The target is an acyl carrier protein from Acidobacteriota, and the binder is a helical miniprotein of 90 residues.

Target sequence: MSESVSPEVLTRVLRTLAETQKLPFEQVTPEATFEQLNIDSLDGINILFALENEFDINIPDESARLVRNVRQLAEGVQKLINEKPAPAA

Starting design: SREVVVREIRRIVEVFAERAERMPGLSEREREVLREMLLEHLLSEESLERYSREFEGLSEKERDKVILRGMAEPMLDFRRWLKEERRRQQ

Folding the sequences together gives this model.
Amino acid sequence: MSESVSPEVLTRVLRTLAETQKLPFEQVTPEATFEQLNIDSLDGINILFALENEFDINIPDESARLVRNVRQLAEGVQKLINEKPAPAA
Amino acid sequence: SREVVVREIRRIVEVFAERAERMPGLSEREREVLREMLLEHLLSEESLERYSREFEGLSEKERDKVILRGMAEPMLDFRRWLKEERRRQQ
């Protein structure tokens, strides 16, 4: 239930991907597969680094292996954000 | 044939290696490791048997897509190696 992606995270993932790949933002939809966007494995590595920088997270290989489209990528990012250590209260 | 599969894999990996030269942040050594990891995975006996079956009846463009999809796993392995290598340099 709490695994759903917030609109903010989804938008930032879409924007980061479009900027990194120099794609028109309207072409990058949550349902787009990486193949449909002509994103190959080398491009994927660049995207993963860009997302780690944007959200200040570490994306494990295992999480990345399961991703087939942009929505799944954003869901993985949201999960990792939720798993970040909280500052000491 | 197996020889055709090997030739196509080597061609595609060389294209990727050339593209990696344009990738900011990868050193020459890191690009060499990338090439080696791609070839080790894609030219394994298991991979060659799979590609020999999958290539049957495929056009050259379809064969390229099959090879490119097969790169996903070793590329993620390379990313793991790269993060560890760069962590070691800190």
């Amino acid at each position: 239930m709490s695994e759903s992606v917030s609109p903010e995270v989804l938008t930032r993932v879409l924007r980061t991907l479009a900027e990194t790949q120099k794609l028109p933002f309207e072409q990058v939809t949550p349902e787009a597969t990486f193949e449909q966007l002509n994103i190959d494995s080398l491009d994927g590595i660049n995207i993963l680094f860009a997302l780690e920088n944007e959200f200040d997270i570490n994306i494990p290989d295992e999480s990345a292996r399961l991703v087939r489209n942009v929505r799944q990528l954003a869901e993985g990012v949201q999960k990792l954000i939720n798993e970040k250590p909280a500052p000491a209260a | 044939s197996r020889e055709v599969v090997v030739r196509e894999i080597r061609r595609i990996v060389e294209v990727f290696a050339e593209r990696a030269e344009r990738m900011p942040g990868l050193s020459e050594r890191e690009r060499e490791v990338l090439r080696e990891m791609l070839l080790e995975h894609l030219l394994s006996e298991e991979s060659l048997e799979r590609y020999s079956r999958e290539f049957e009846g495929l056009s050259e463009k379809e064969r390229d897509k099959v090879i490119l999809r097969g790169m996903a796993e070793p590329m993620l392995d390379f990313r793991r190696w790269l993060k560890e290598e760069r962590r070691r340099q800190q």

The starting design sits on the target through its first and fourth helices. Binder Phe16, Arg19 and the loop residue Met23 gather around target Leu42, with Arg19 also pairing with target Asp40 and Asp43. Along helix 4, binder Met75, Arg79, Leu82 and Lys83 cover a hydrophobic strip that includes target Ile45 and Phe49, while Arg79, Arg80 and Lys83 meet the target's acidic Glu52 and Asp61.

All structures and outcomes here come from computation, and none has been measured. Each variant makes one edit to the binder and is compared with the reference, the best design so far.

Binder Leu34, in helix 2, has no steady contact with the target. Does Leu34Met raise predicted binding?

Result: It doesn't; it lowers it. The model finds no reliable placement for this variant, so contacts cannot explain the loss. A flexible methionine may support the binder's own fold less well.

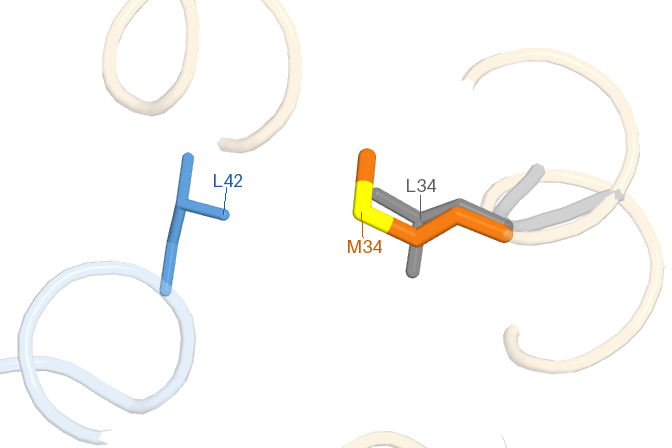
Leu34Met, with the variant laid onto the earlier design's pose, showing the old side chain in gray, the new one in orange and target Leu42 in blue. In every panel, a dashed line is a polar contact in that particular model; the text follows the consensus of the predictions, so the two can differ.

Binder Lys83, in helix 4, lies against target Phe49, forms a salt bridge with Glu52 and hydrogen-bonds to Asn58. How would you describe the impact of Lys83Leu on predicted binding?

Result: Negative, most likely. The variant's position on the target is uncertain. Leucine could offer a hydrophobic surface to Phe49, but it has no charged tip for Glu52 or Asn58, which probably accounts for the drop.

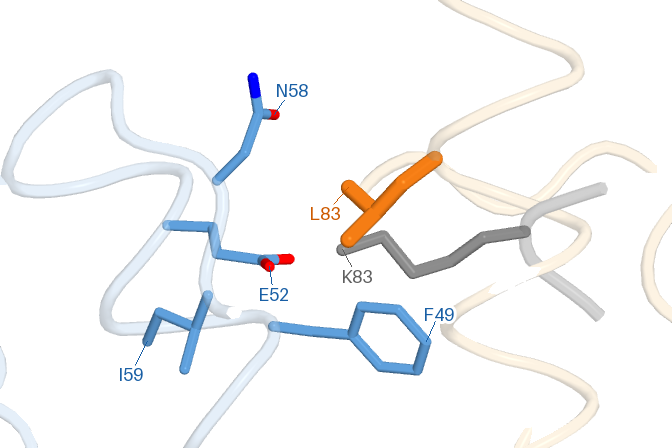
Lys83Leu with target Phe49, Glu52, Asn58 and Ile59.

Next door, binder Leu82 also rests on target Phe49. Is the Leu82Val variant predicted to bind worse than the reference?

Result: No, it is predicted to bind better, and it becomes the reference. Valine keeps the Phe49 contact, and binder Phe78 now meets target Ile45. The shorter side chain may let helix 4 settle more snugly onto the hydrophobic strip.

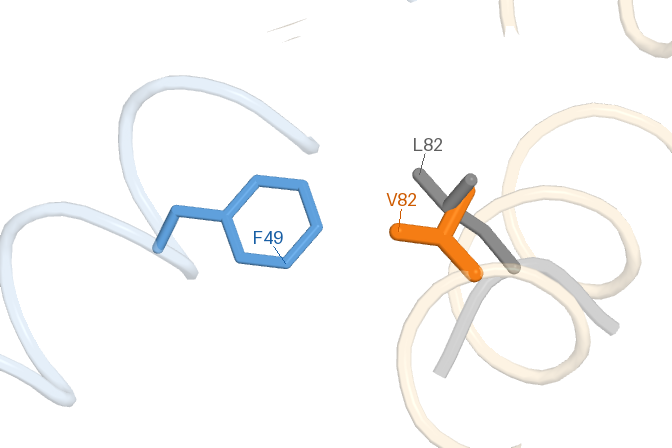
Leu82Val with target Phe49.

Binder Leu68, earlier in helix 4, makes no lasting contact with the target. Before Leu68Asp goes on the order sheet, is it expected to hurt binding?

Result: No, it is predicted to help greatly, and it is carried forward with Val82. Asp68 hydrogen-bonds to both the side chain and the backbone of target Ser41, and binder Glu73 regains a salt bridge with target Arg65. Asp68 also lies against target Asp40, a like charge, but the hydrogen bonds apparently outweigh that repulsion.

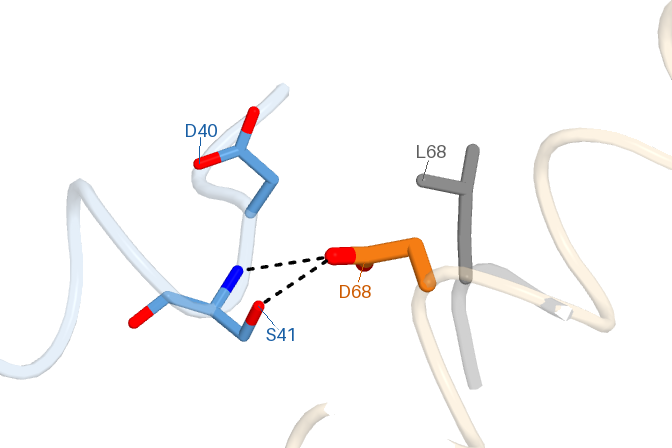
Leu68Asp with target Asp40 and Ser41.

In this reference, binder Lys83 touches target Phe49, pairs with Glu52, and hydrogen-bonds to Asn58 and the Ile59 backbone. Does Lys83Arg strengthen predicted binding?

Result: It doesn't; it weakens it sharply. Arginine keeps the hydrogen bonds but leaves Phe49 and Glu52 for a salt bridge with target Asp61. Positive charge alone seems insufficient: lysine's length and compact tip probably let it serve Phe49 and Glu52 together.

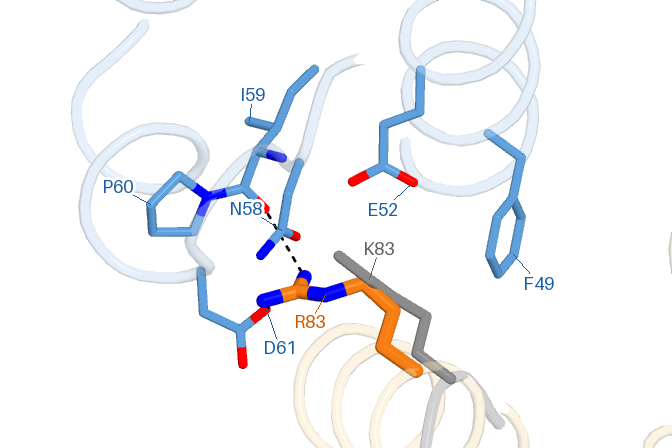
Lys83Arg with target Phe49, Glu52, Asn58, Ile59, Pro60 and Asp61.

Binder Leu76, in helix 4, leans on target Arg65. What impact would you expect Leu76Glu to have on binding?

Result: Negligible, the prediction suggests, so Leu76 stays. Glu76 forms a salt bridge with Arg65, but binder Glu73 loses its own, and the new carboxylate sits against the negative charge of target Asp61. The gains and costs plausibly cancel.

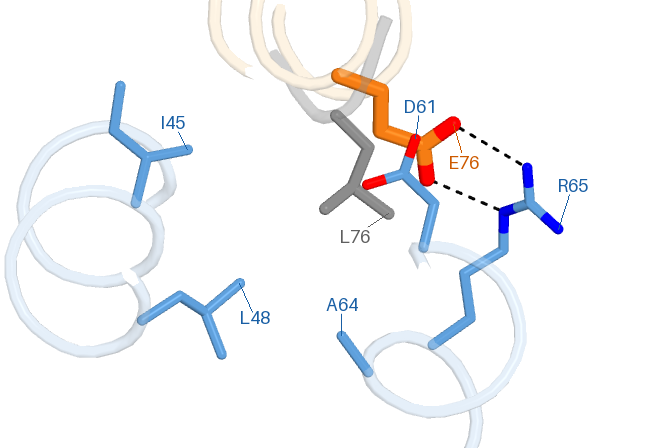
Leu76Glu with target Ile45, Leu48, Asp61, Ala64 and Arg65.

Binder Arg19, in helix 1, forms salt bridges with target Asp40 and Asp43 while lying along Leu42. Is the Arg19Phe variant a weaker predicted binder than the reference?

Result: Yes, its predicted binding is far weaker. Phenylalanine only grazes Leu42 and cannot pair with either aspartate. Binder Arg22 picks up Asp43, but helix 4 loses the contacts of Phe78 with target Ile45 and Lys83 with the Ile59 backbone. An uncharged ring appears poorly suited to this acidic patch.

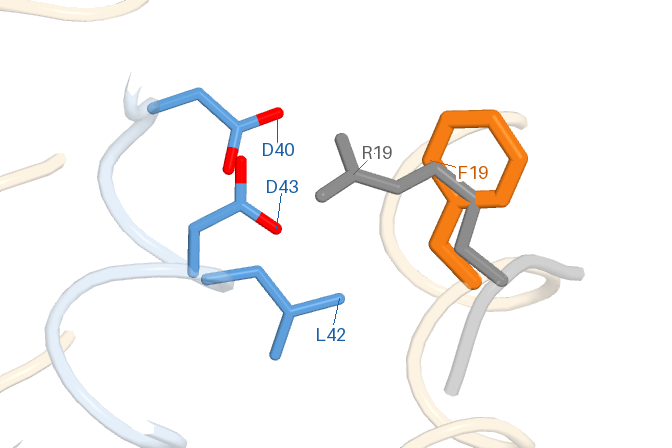
Arg19Phe with target Asp40, Leu42 and Asp43.

Binder Asp68 sits beside target Asp40 and hydrogen-bonds to Ser41. If you were about to order Asp68Tyr, should you expect it to hurt binding?

Result: Yes, predicted binding suffers badly. Tyrosine holds no steady contact with the target, and binder Phe16 loses touch with Asp40. The charge repulsion is gone, but so are the bonds to Ser41, which suggests that this site favors a short hydrogen-bond acceptor.

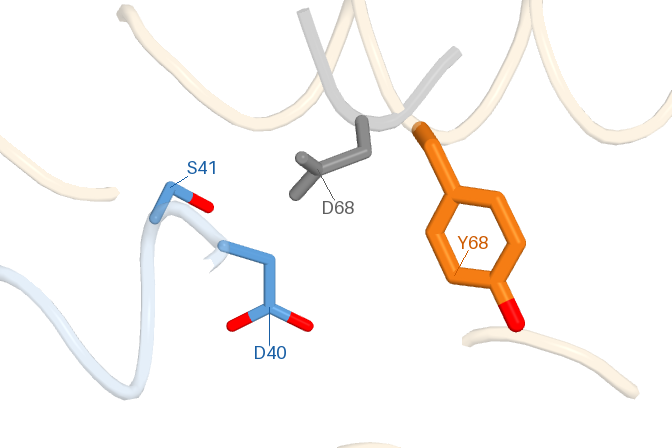
Asp68Tyr with target Asp40 and Ser41.

Binder Arg19 still spans target Asp40, Leu42 and Asp43. Does Arg19His improve predicted binding?

Result: It doesn't; the prediction falls steeply. Histidine touches Leu42 and hydrogen-bonds to both aspartates, but it is shorter and mostly neutral, and the salt bridges disappear. Binder Asp68 also slips from target Asp40 and the Ser41 backbone. Hydrogen bonds seem a poor substitute for charge at position 19.

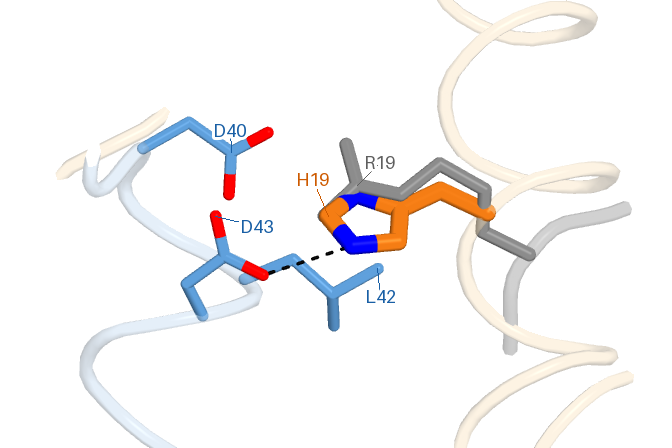
Arg19His with target Asp40, Leu42 and Asp43.

Binder Leu76 remains in contact with target Arg65. How would you describe the effect of Leu76Val on modelled binding?

Result: Negative, most likely. Valine touches target Asp61 instead of Arg65, and binder Glu73 loses its salt bridge to Arg65. Leucine and glutamate both reach that arginine, whereas valine, shorter and branched near the backbone, may be unable to.

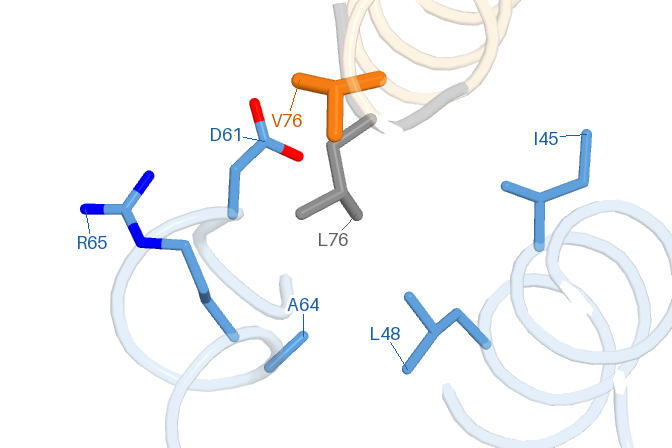
Leu76Val with target Ile45, Leu48, Asp61, Ala64 and Arg65.

Binder Arg19 offers its charged tip to target Asp40 and Asp43, and its stem to Leu42. Is the Arg19Tyr variant predicted to be worse at binding than the reference?

Result: Yes, the prediction is much worse. Tyrosine keeps Leu42 and hydrogen-bonds to Asp43, but forms no salt bridge. As with phenylalanine, binder Phe78 leaves target Ile45 and Lys83 leaves the Ile59 backbone. A hydroxyl apparently cannot replace the positive charge.

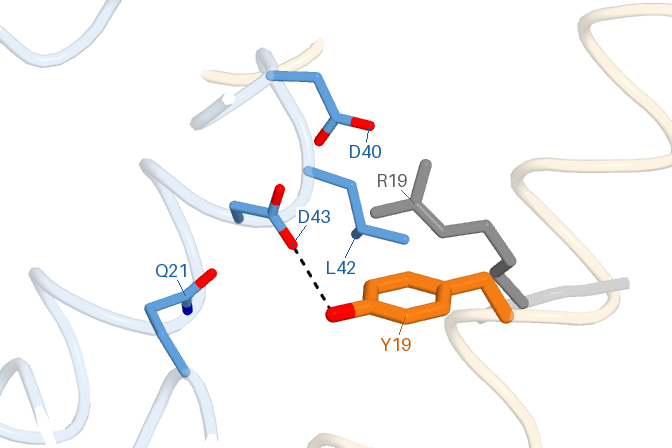
Arg19Tyr with target Gln21, Asp40, Leu42 and Asp43.

Binder Ala20, in helix 1, only brushes target Leu42. Before you order Ala20Asp, is it expected to harm binding?

Result: Yes, predicted binding suffers. Asp20 has no steady target contact. Binder Arg19 lets go of target Leu42 and Asp43, Arg22 moves onto that patch, and Phe78 loses Ile45. A negative charge near the acidic patch may displace helix 1, and aspartate also favors a helix less than alanine does.

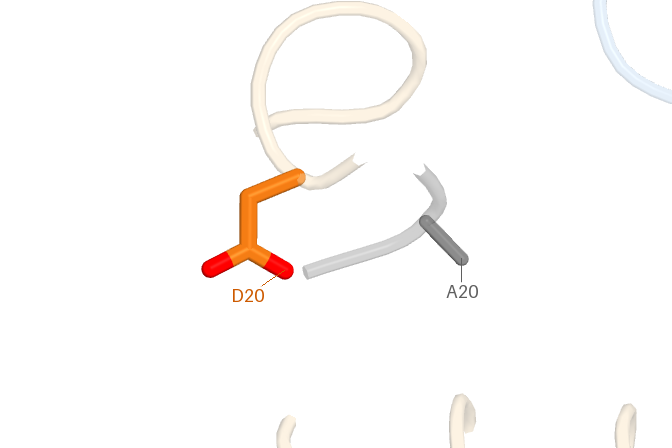
Ala20Asp, with the old binder laid onto the new pose and no target residue close enough to be drawn.

Binder Arg19 continues to pair with target Asp40 and Asp43 across Leu42. Does Arg19Val raise binding in the model?

Result: It doesn't; modelled binding drops a long way. Valine retains only Leu42, and the Phe78 and Lys83 contacts lost with the phenylalanine and tyrosine edits go again. Since a small side chain fares poorly too, missing charge is a likelier cause than the bulk of those rings.

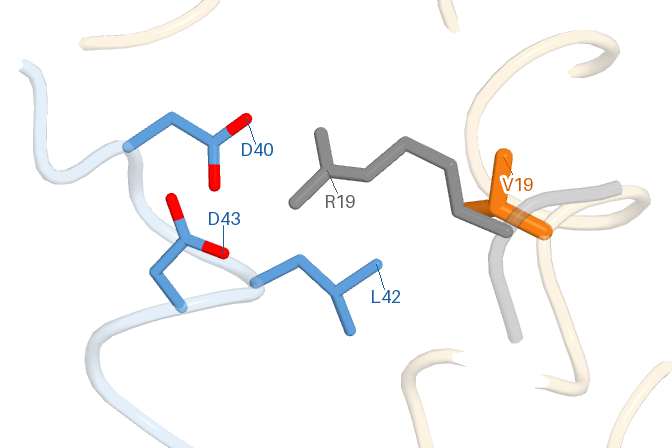
Arg19Val with target Asp40, Leu42 and Asp43.

Binder Met75, in helix 4, nestles against target Ser41, Leu42 and Ile45. What is the predicted impact of Met75Trp on binding?

Result: Negligible, most likely, and Met75 is kept. Tryptophan covers the same residues and adds a hydrogen bond to Ser41, while binder Leu76 gains Ile45. However, binder Phe16 loses target Asp40 and Phe78 loses Ile45. The large ring seems to fit at its neighbours' expense.

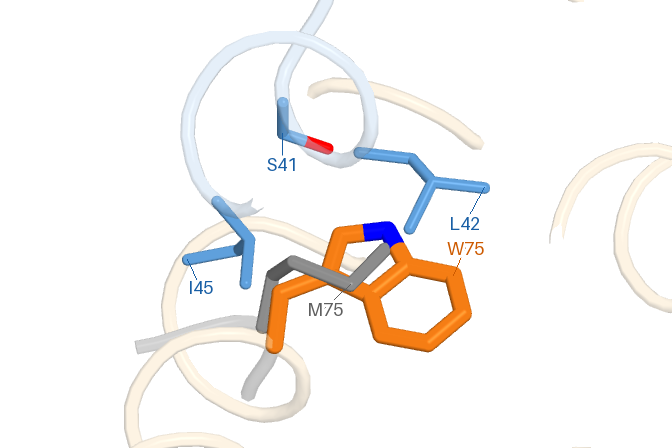
Met75Trp with target Ser41, Leu42 and Ile45.

Binder Leu76 rests against target Arg65. Is the Leu76Ile variant expected to bind less well than the reference?

Result: Yes, it is predicted to be worse. Like valine, isoleucine trades Arg65 for target Asp61, although binder Glu73 keeps its salt bridge this time. Isoleucine is the same size as leucine, so branching next to the backbone is the likely problem.

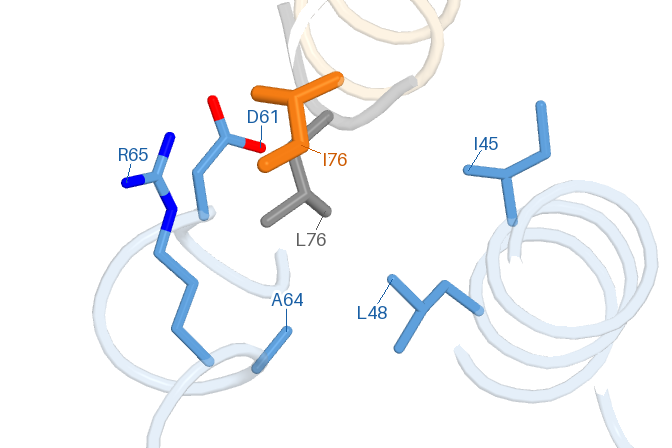
Leu76Ile with target Ile45, Leu48, Asp61, Ala64 and Arg65.

Binder Phe16, in helix 1, lies against target Asp40 and Leu42. Before Phe16Tyr joins an order, should you expect it to hurt binding?

Result: No, it is predicted to help, and it joins Val82 and Asp68 in the reference. The ring keeps both contacts and adds a hydrogen bond to Asp40. The hydroxyl probably gives that carboxylate a polar partner without disturbing the packing.

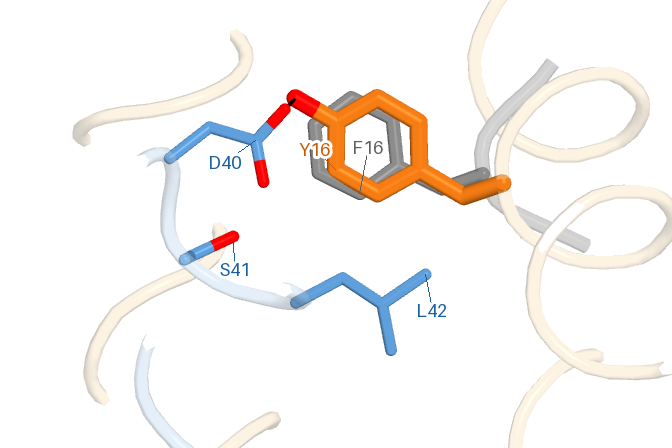
Phe16Tyr with target Asp40, Ser41 and Leu42.

Beside the new Tyr16, binder Arg19 holds its salt bridges to target Asp40 and Asp43 and its contact with Leu42. Does Arg19Lys raise predicted binding?

Result: It doesn't; predicted binding is flat, so Arg19 stays. Lysine reproduces the salt bridges and the Leu42 contact. Binder Tyr16 loses its hydrogen bond to Asp40, while binder Arg80 no longer sits near the like charge of target Arg65. A long, positive side chain appears to be what this position needs.

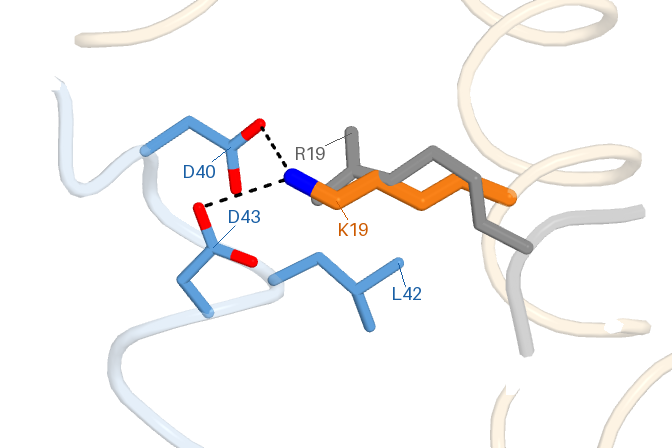
Arg19Lys with target Asp40, Leu42 and Asp43.

The best design overall carries Phe16Tyr + Leu68Asp + Leu82Val. It is predicted to bind far better than the starting design, and its interface is modelled with confidence.

Final design: SREVVVREIRRIVEVYAERAERMPGLSEREREVLREMLLEHLLSEESLERYSREFEGLSEKERDKVIDRGMAEPMLDFRRWVKEERRRQQ

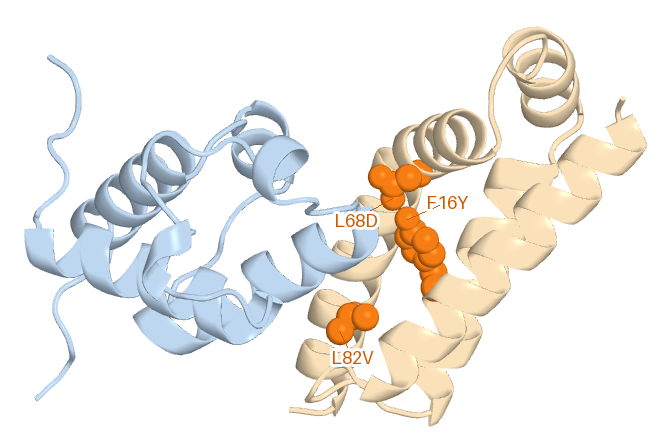
The whole final complex, with the target in pale blue, the binder in pale orange and the side chains that differ from the start as orange spheres.

Around target Asp40, Ser41, Leu42 and Asp43, the predictions favor hydrophobic packing combined with well-placed polar tips. That means arginine or lysine at binder position 19, tyrosine at 16, and aspartate at 68 to accept hydrogen bonds from Ser41. Methionine and tryptophan serve about equally at 75.

Along target Ile45 and Phe49, they favor valine over leucine at binder position 82, and lysine at 83 to join Phe49 with Glu52 and Asn58. Position 76 does best with leucine or glutamate, both of which reach target Arg65. Binder Arg79 and Arg80 supply further salt bridges to the acidic surface, though neither was varied.

The predictions argue against uncharged residues at binder position 19, aspartate at 20, methionine at 34, leucine or tyrosine at 68, valine or isoleucine at 76, and leucine or arginine at 83. On this target, they reward side chains whose charge and reach both match the site.